# Reading the interface between a minibinder and a MaoC-like domain

A methionine stands out at this site, projecting from a target helix toward a cluster of nonpolar binder side chains. Nearby, a target strand offers its backbone for pairing. The target is a MaoC-like domain-containing protein from Ferroacidibacillus organovorans, and the binder is a 69-residue miniprotein. All structures and binding effects here come from computation, not measurement.

Target sequence: MSLAYQIGDSLPRLERGPIQADMLTRYAQISGDFNPIHLDEKAANAAGLNGVIAHGMLSMAYAGSMLTQAFGDAGELVDFTVRFRGMVHLGDLVTCEGTVTNIVASDDGKIATIAVSVKTNHQDIAIKGTANVRLKEDVAR

Starting binder: MDRLIELLSRFFQRAEEGSTARIRILSKDGNKVRFYFEVENPNRSSSVTFEVPEEEAEYIFEGLFAEVF

Predicted complex (target, then binder):
Amino acid sequence: MSLAYQIGDSLPRLERGPIQADMLTRYAQISGDFNPIHLDEKAANAAGLNGVIAHGMLSMAYAGSMLTQAFGDAGELVDFTVRFRGMVHLGDLVTCEGTVTNIVASDDGKIATIAVSVKTNHQDIAIKGTANVRLKEDVAR
Amino acid sequence: MDRLIELLSRFFQRAEEGSTARIRILSKDGNKVRFYFEVENPNRSSSVTFEVPEEEAEYIFEGLFAEVF
């Protein structure tokens, strides 16, 4: 079965949140990142952040989930690069979006390039990035 | 597993506003996945290559945290 995406197509959005404190506590335990700006409102306020913020890597993980859900067995993530642009606060809703910007032939089939963004319900951009996904060879057997 | 989390936490802590993070899958062999991970700030760049069982790779990159909630 061939992949339906073409250059210019949007991937299905992935939505997460509202971001809750127990999510961040759990992500700290899993990731080992116990920076108090993610866990303690007073520490975050003292750092000038106006409340607790989510880990940047959590947003990257959500975007990764969007990619794997969109491509499933039809594609395999090759690389994923993000720039962290802004913060996600407790209570925020997070929307991951992806757009196919290029599809090129390679030795192992085709590589799709996806422009990725993660935004909050305040329209702030948390991350922007690019992923390359190896598409399964569409074989007319 | 604890050693991988400790190593990655140093890189995760650098993933802040203005930073760039890059993940590349170098190979998949049986039930293991080999990764390259890099975090770059204006003054510093660091990288690591590591190999994990497939289910741990999914946890790190495919939002296993979100599946728990």

The methionine is target Met57. The binder's first strand pairs with the target from Val78 to Phe84, while its first helix lies against target Ser31, Gly32 and Asp33. Each round makes one change to the template, meaning the best design so far.

## The helical face and the paired strand

Round 1 makes Phe12→Leu in the binder's first helix, and predicted affinity is lower. Phenylalanine rests against both target Ser31 and Met57, whereas leucine keeps only Met57. The ring probably supplies the reach needed to span the two.

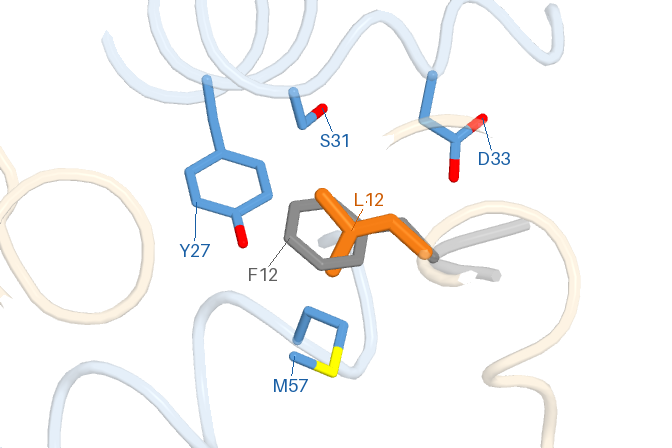
Binder Phe12→Leu near target Tyr27, Ser31, Asp33 and Met57, with the old side chain gray, the new one orange and target residues blue. Here and below, any dashes link polar atoms that lie close in one sampled model; the discussion ignores those that don't recur across predictions.

In round 2, Thr20→Asp on the binder's first strand is predicted to be harmless. Threonine only grazes target Thr81, Val82 and Arg83; aspartate lies against Arg83 and forms a salt bridge with it. Contacts also appear elsewhere, yet there is no clear gain, perhaps because pairing charges barely repays the cost of stripping their water. The template keeps threonine.

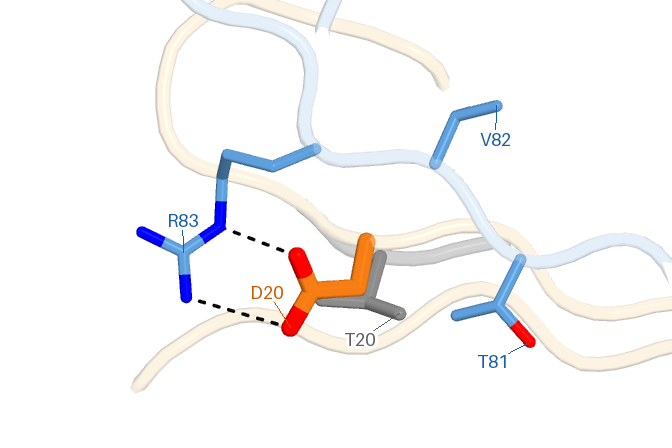
Binder Thr20→Asp beside target Thr81, Val82 and Arg83.

Phe65→Lys, in the loop after the binder's second helix, is predicted to be harmful in round 3. The ring sits against target Tyr27, but with lysine the binder has no reliable modelled placement. A charged side chain may be a poor match for this largely nonpolar surface.

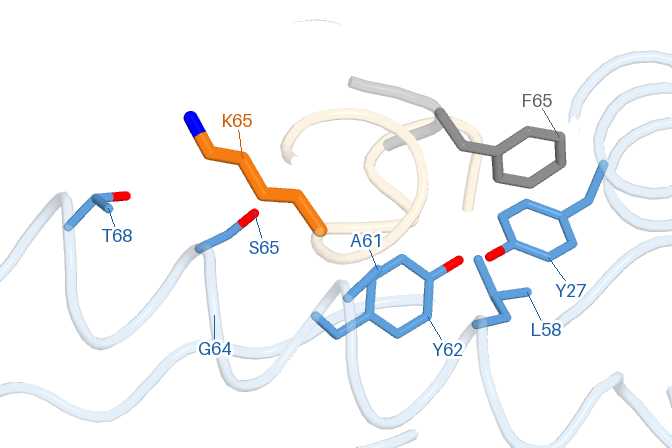
Binder Phe65→Lys, overlaid on the template's pose, near target Tyr27, Leu58, Ala61 and Tyr62.

Round 4 tries Arg24→Lys on the binder's first strand and leaves predicted affinity about level. Both side chains are long and positive, and both lie against target Asp79, so arginine's guanidinium group seems dispensable. The change is not adopted.

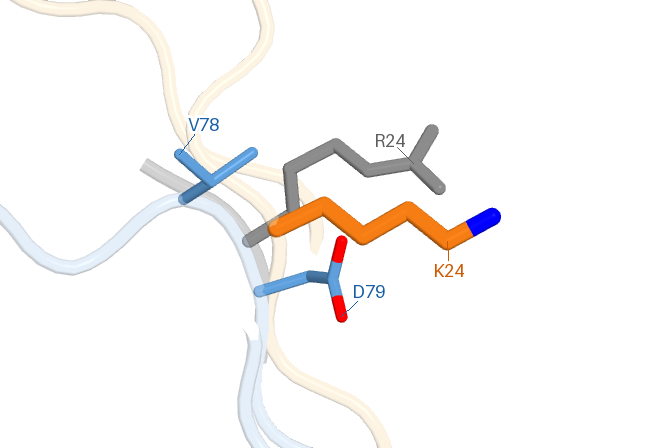
Binder Arg24→Lys next to target Val78 and Asp79.

With Ser19→Gln, near the start of that strand, round 5 lowers predicted affinity. The backbone hydrogen bond to target Phe84 survives, and binder Ile5 and Arg22 gain contacts. However, binder Phe12 loses target Ser31, Ala15 loses Met57 and Ala21 loses Met60. Replacing serine appears to unsettle the surrounding packing.

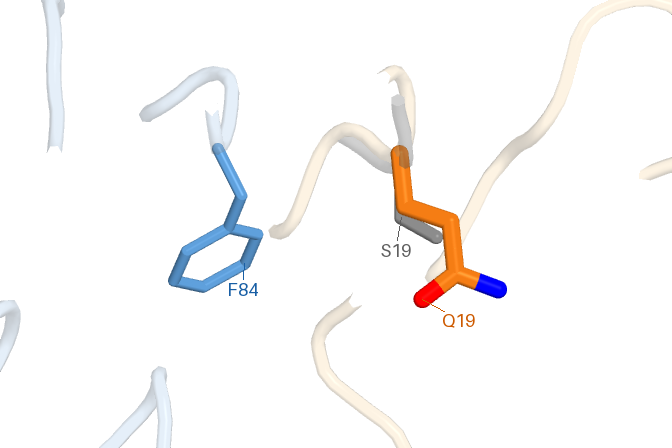
Binder Ser19→Gln beside target Phe84.

## The rim and the binder's supporting structure

Round 6 introduces Glu17→Leu in the loop before the binder's first strand, a change predicted to be harmless. Glutamate touches target Arg85, and leucine touches Gly86 as well. The added contact brings no evident benefit, so glutamate stays.

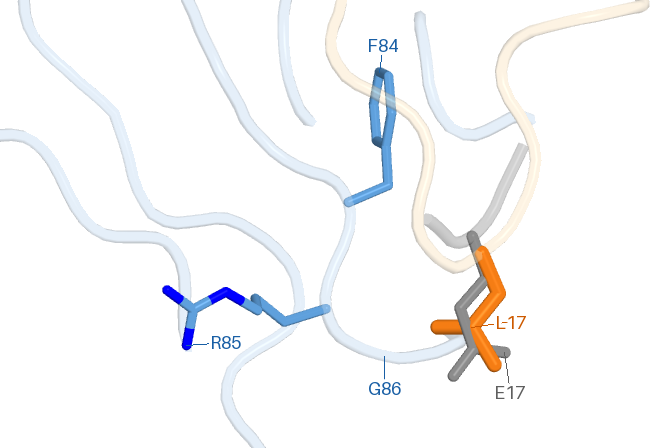
Binder Glu17→Leu near target Phe84, Arg85 and Gly86.

Predicted affinity is essentially unchanged by Ile5→Phe, early in the binder's first helix, in round 7. Isoleucine skims target Ile30, Ser31 and Gly32, and the larger ring still only skims Ile30 and Ser31. Extra bulk seems to find nothing to fill, and the template remains as it is.

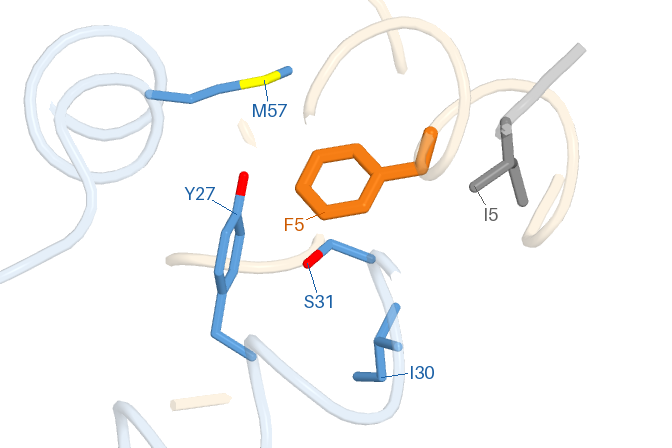
Binder Ile5→Phe, with the old binder overlaid on the new pose, near target Tyr27, Ile30, Ser31 and Met57.

In round 8, Phe37→Pro on the binder's second strand is predicted to be very harmful. Phenylalanine presses against target Met57, while the proline variant cannot be placed with confidence. Proline removes the aromatic ring and also a backbone NH of the kind that holds sheets together. Damage to the contact, the fold or both could be responsible.

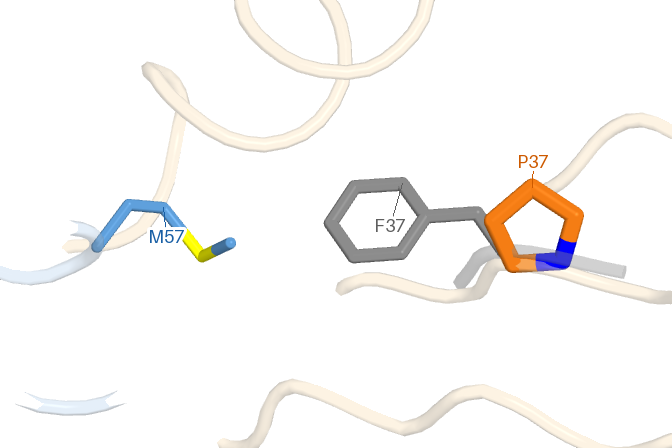
Binder Phe37→Pro beside target Met57.

Round 9 returns to the binder's loop with Glu17→Gln, and predicted affinity holds steady. The neutral amide keeps the contact with target Arg85 and adds a hydrogen bond to its backbone. In this template, the negative charge appears unnecessary, but the new bond offers no clear advantage and the change is set aside.

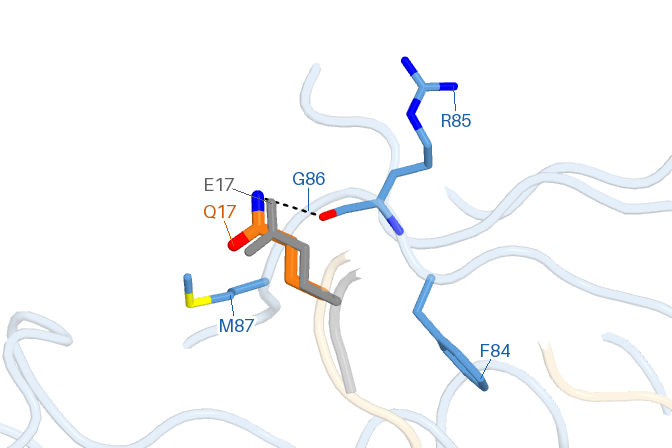
Binder Glu17→Gln near target Phe84, Arg85, Gly86 and Met87.

Tyr59→Ala, in the binder's second helix, is predicted to be harmless in round 10. Tyrosine touches target Ile30, whereas alanine has no lasting contact. Meanwhile, binder Arg24 gains a salt bridge to target Asp79, and binder Val68 meets target Tyr27. Either the ring contributes little or these gains offset its loss. The template retains tyrosine.

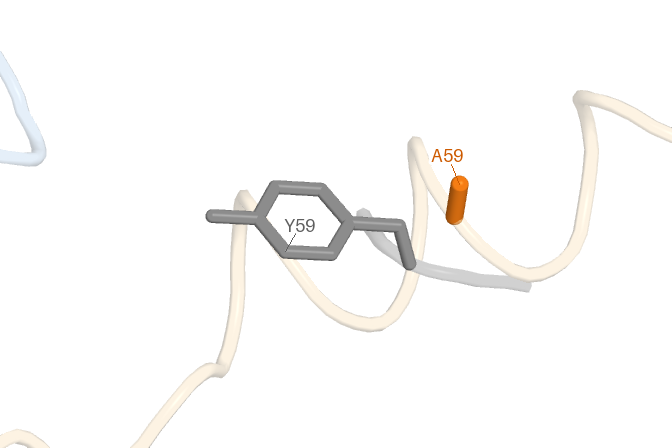
Binder Tyr59→Ala, with the old binder overlaid on the new pose and no target residue near enough to draw.

## Around the target's methionines and the Gly32 loop

Round 11 places Ser9→Asp in the binder's first helix, and predicted affinity falls. Serine fits against target Gly32, but no dependable binding arrangement emerges with aspartate. A larger, negative group may crowd this loop or be repelled by target Asp33.

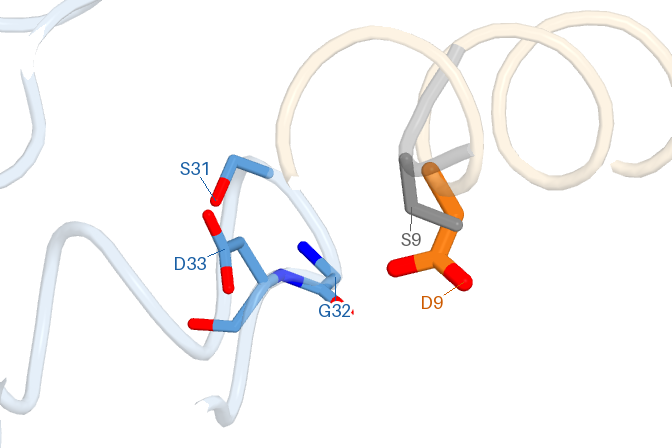
Binder Ser9→Asp facing target Ser31, Gly32 and Asp33.

Round 12 brings Ala21→Val to the binder's first strand, and predicted affinity is much higher. Alanine contacts target Met60 and Phe84 and makes a backbone hydrogen bond with Val82. Valine keeps all of this and also reaches Met57, while binder Ile5 settles against target Ser31. The added methyl groups probably fill spare hydrophobic space, and valine's branched shape naturally suits a strand. This design becomes the template.

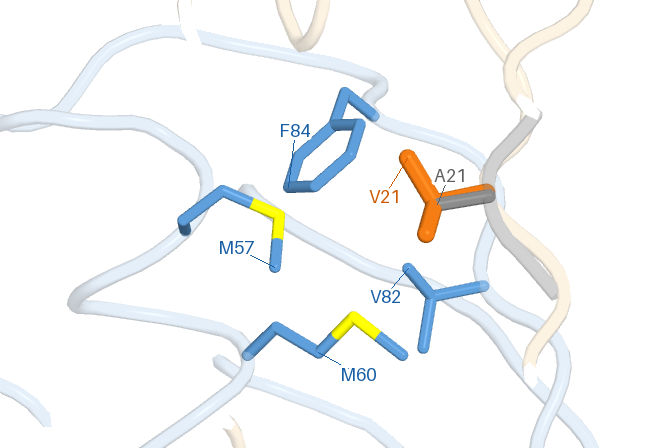
Binder Ala21→Val among target Met57, Met60, Val82 and Phe84.

Gln13→Asn, in the binder's first helix, is predicted to be strongly harmful in round 13. Both amides touch target Asp33, but with the shorter one, binder Phe12 loses target Ser31 and binder Phe37 loses Met57. Glutamine's length may let the helix meet the loop without disturbing this packing; asparagine is also generally less comfortable in helices.

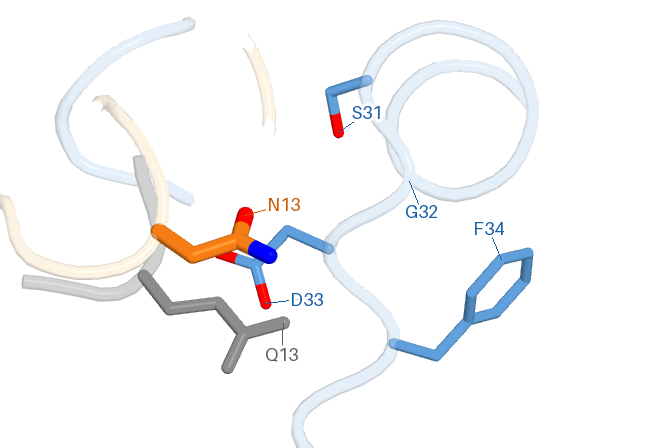
Binder Gln13→Asn near target Ser31, Gly32, Asp33 and Phe34.

## The loops flanking the hydrophobic patch

Round 14 repeats Glu17→Leu, now alongside Val21, and predicted affinity is lower. Glutamate already touches target Arg85 and Gly86 in this template, so leucine adds nothing locally. Binder Val68 gains target Met23, but binder Ile5 loses Ser31 and Phe37 loses Met57. The local contacts do not explain these shifts. A change tolerated in one template can evidently be unfavorable in another.

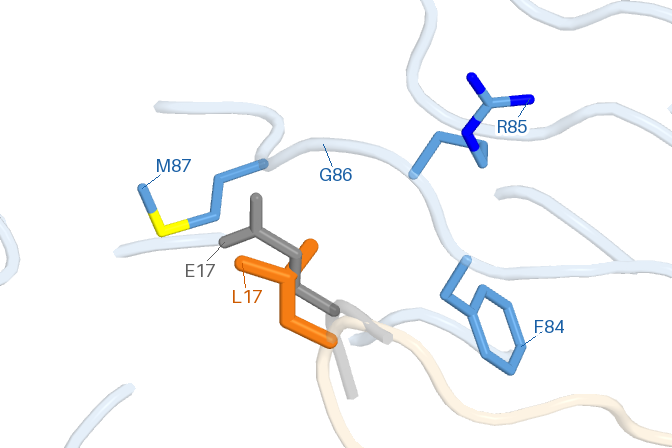
Binder Glu17→Leu in the Val21 template, near target Phe84, Arg85, Gly86 and Met87.

In round 15, Phe65→Leu in the loop after the binder's second helix is predicted to be very helpful. In this template, the ring only brushes target Met60, Ala61 and Gly64, whereas leucine nestles against Tyr27, Ala61 and Tyr62. Binder Glu62 gains contact with target Gly64 and a hydrogen bond to Ser65, and binder Glu67 forms a salt bridge with target Arg26, although Ile5 lets go of Ser31. Taken with the lysine result, this suggests a spot that suits a nonpolar side chain more compact than phenylalanine. Leu65 joins Val21 in the template.

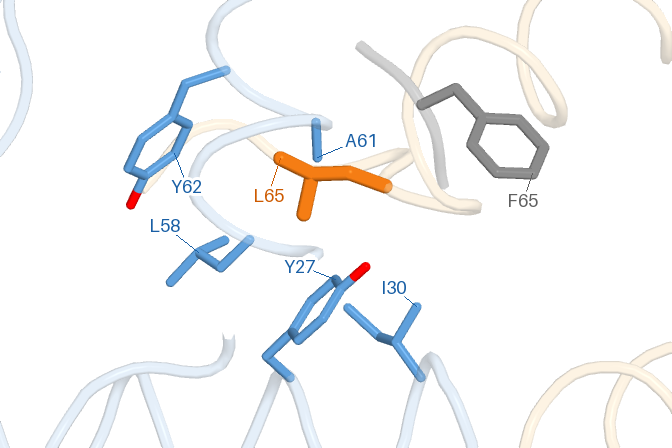
Binder Phe65→Leu, with the old binder overlaid on the new pose, near target Tyr27, Ile30, Leu58, Ala61 and Tyr62.

Round 16 tests Ser19→Ala where the binder's first strand leaves its loop, and predicted affinity is far lower. The backbone bond to target Phe84 persists, but the binder shifts. Its Ser9 slides from target Gly32 to Ser31, Phe12 loses Ser31 and Ala15 loses Met57, despite new contacts from Gln13 and Arg24. Glutamine at this position costs the same Phe12 and Ala15 contacts, so size alone is an unlikely explanation. Serine's hydroxyl may help shape the binder here, though the contacts do not establish that.

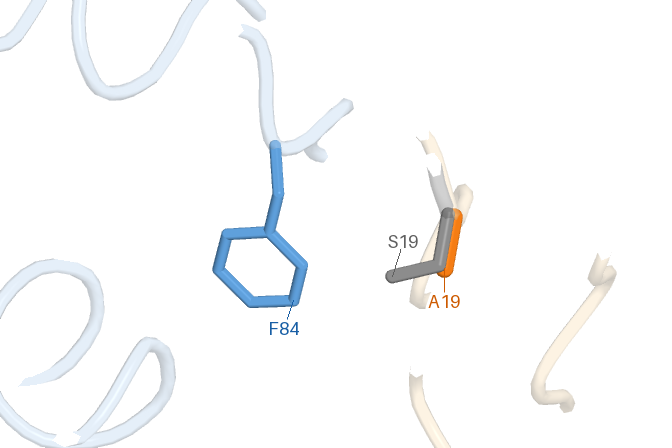
Binder Ser19→Ala beside target Phe84.

## What the target asks of a binder

The best design carries Ala21→Val + Phe65→Leu. Its predicted affinity is far higher than that of the starting binder, and its interface is modelled with confidence.

Final binder: MDRLIELLSRFFQRAEEGSTVRIRILSKDGNKVRFYFEVENPNRSSSVTFEVPEEEAEYIFEGLLAEVF

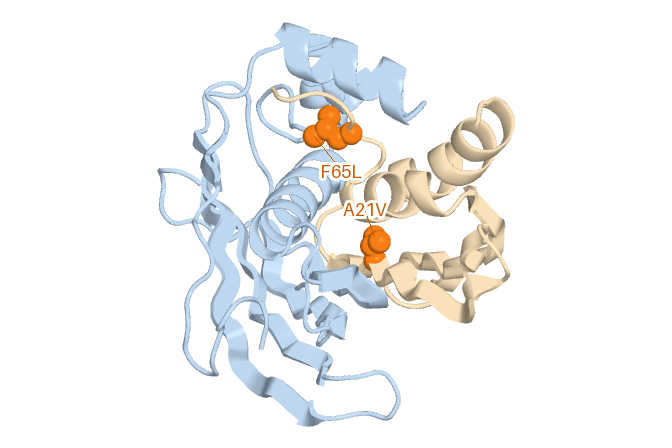
The whole final complex, with the target pale blue, the binder pale orange and the side chains that differ from the start as orange spheres.

The predictions favor a paired strand backed by closely fitted hydrophobic side chains. Binder Gly18, Ser19, Val21, Ile23 and Ile25 make backbone hydrogen bonds along target Val78 to Phe84. Target Met57, Met60 and Phe84 suit a small branched residue at binder position 21, with phenylalanines at 12 and 37 also covering Met57. Target Tyr27, Ala61 and Tyr62 suit leucine at position 65, in an arrangement where binder Phe61, Glu62, Glu67 and Phe69 also engage the target.

The predictions also favor keeping the binder's small polar Ser9 against target Gly32, the full length of Gln13 against Asp33, and serine at position 19. They disfavor charge at binder positions 9 and 65, proline at 37, leucine at 12, and leucine at 17 once Val21 is present. Positions 5, 20, 24 and 59 tolerate the changes tried in the starting design, but extra bulk or an added salt bridge there brings no clear predicted gain.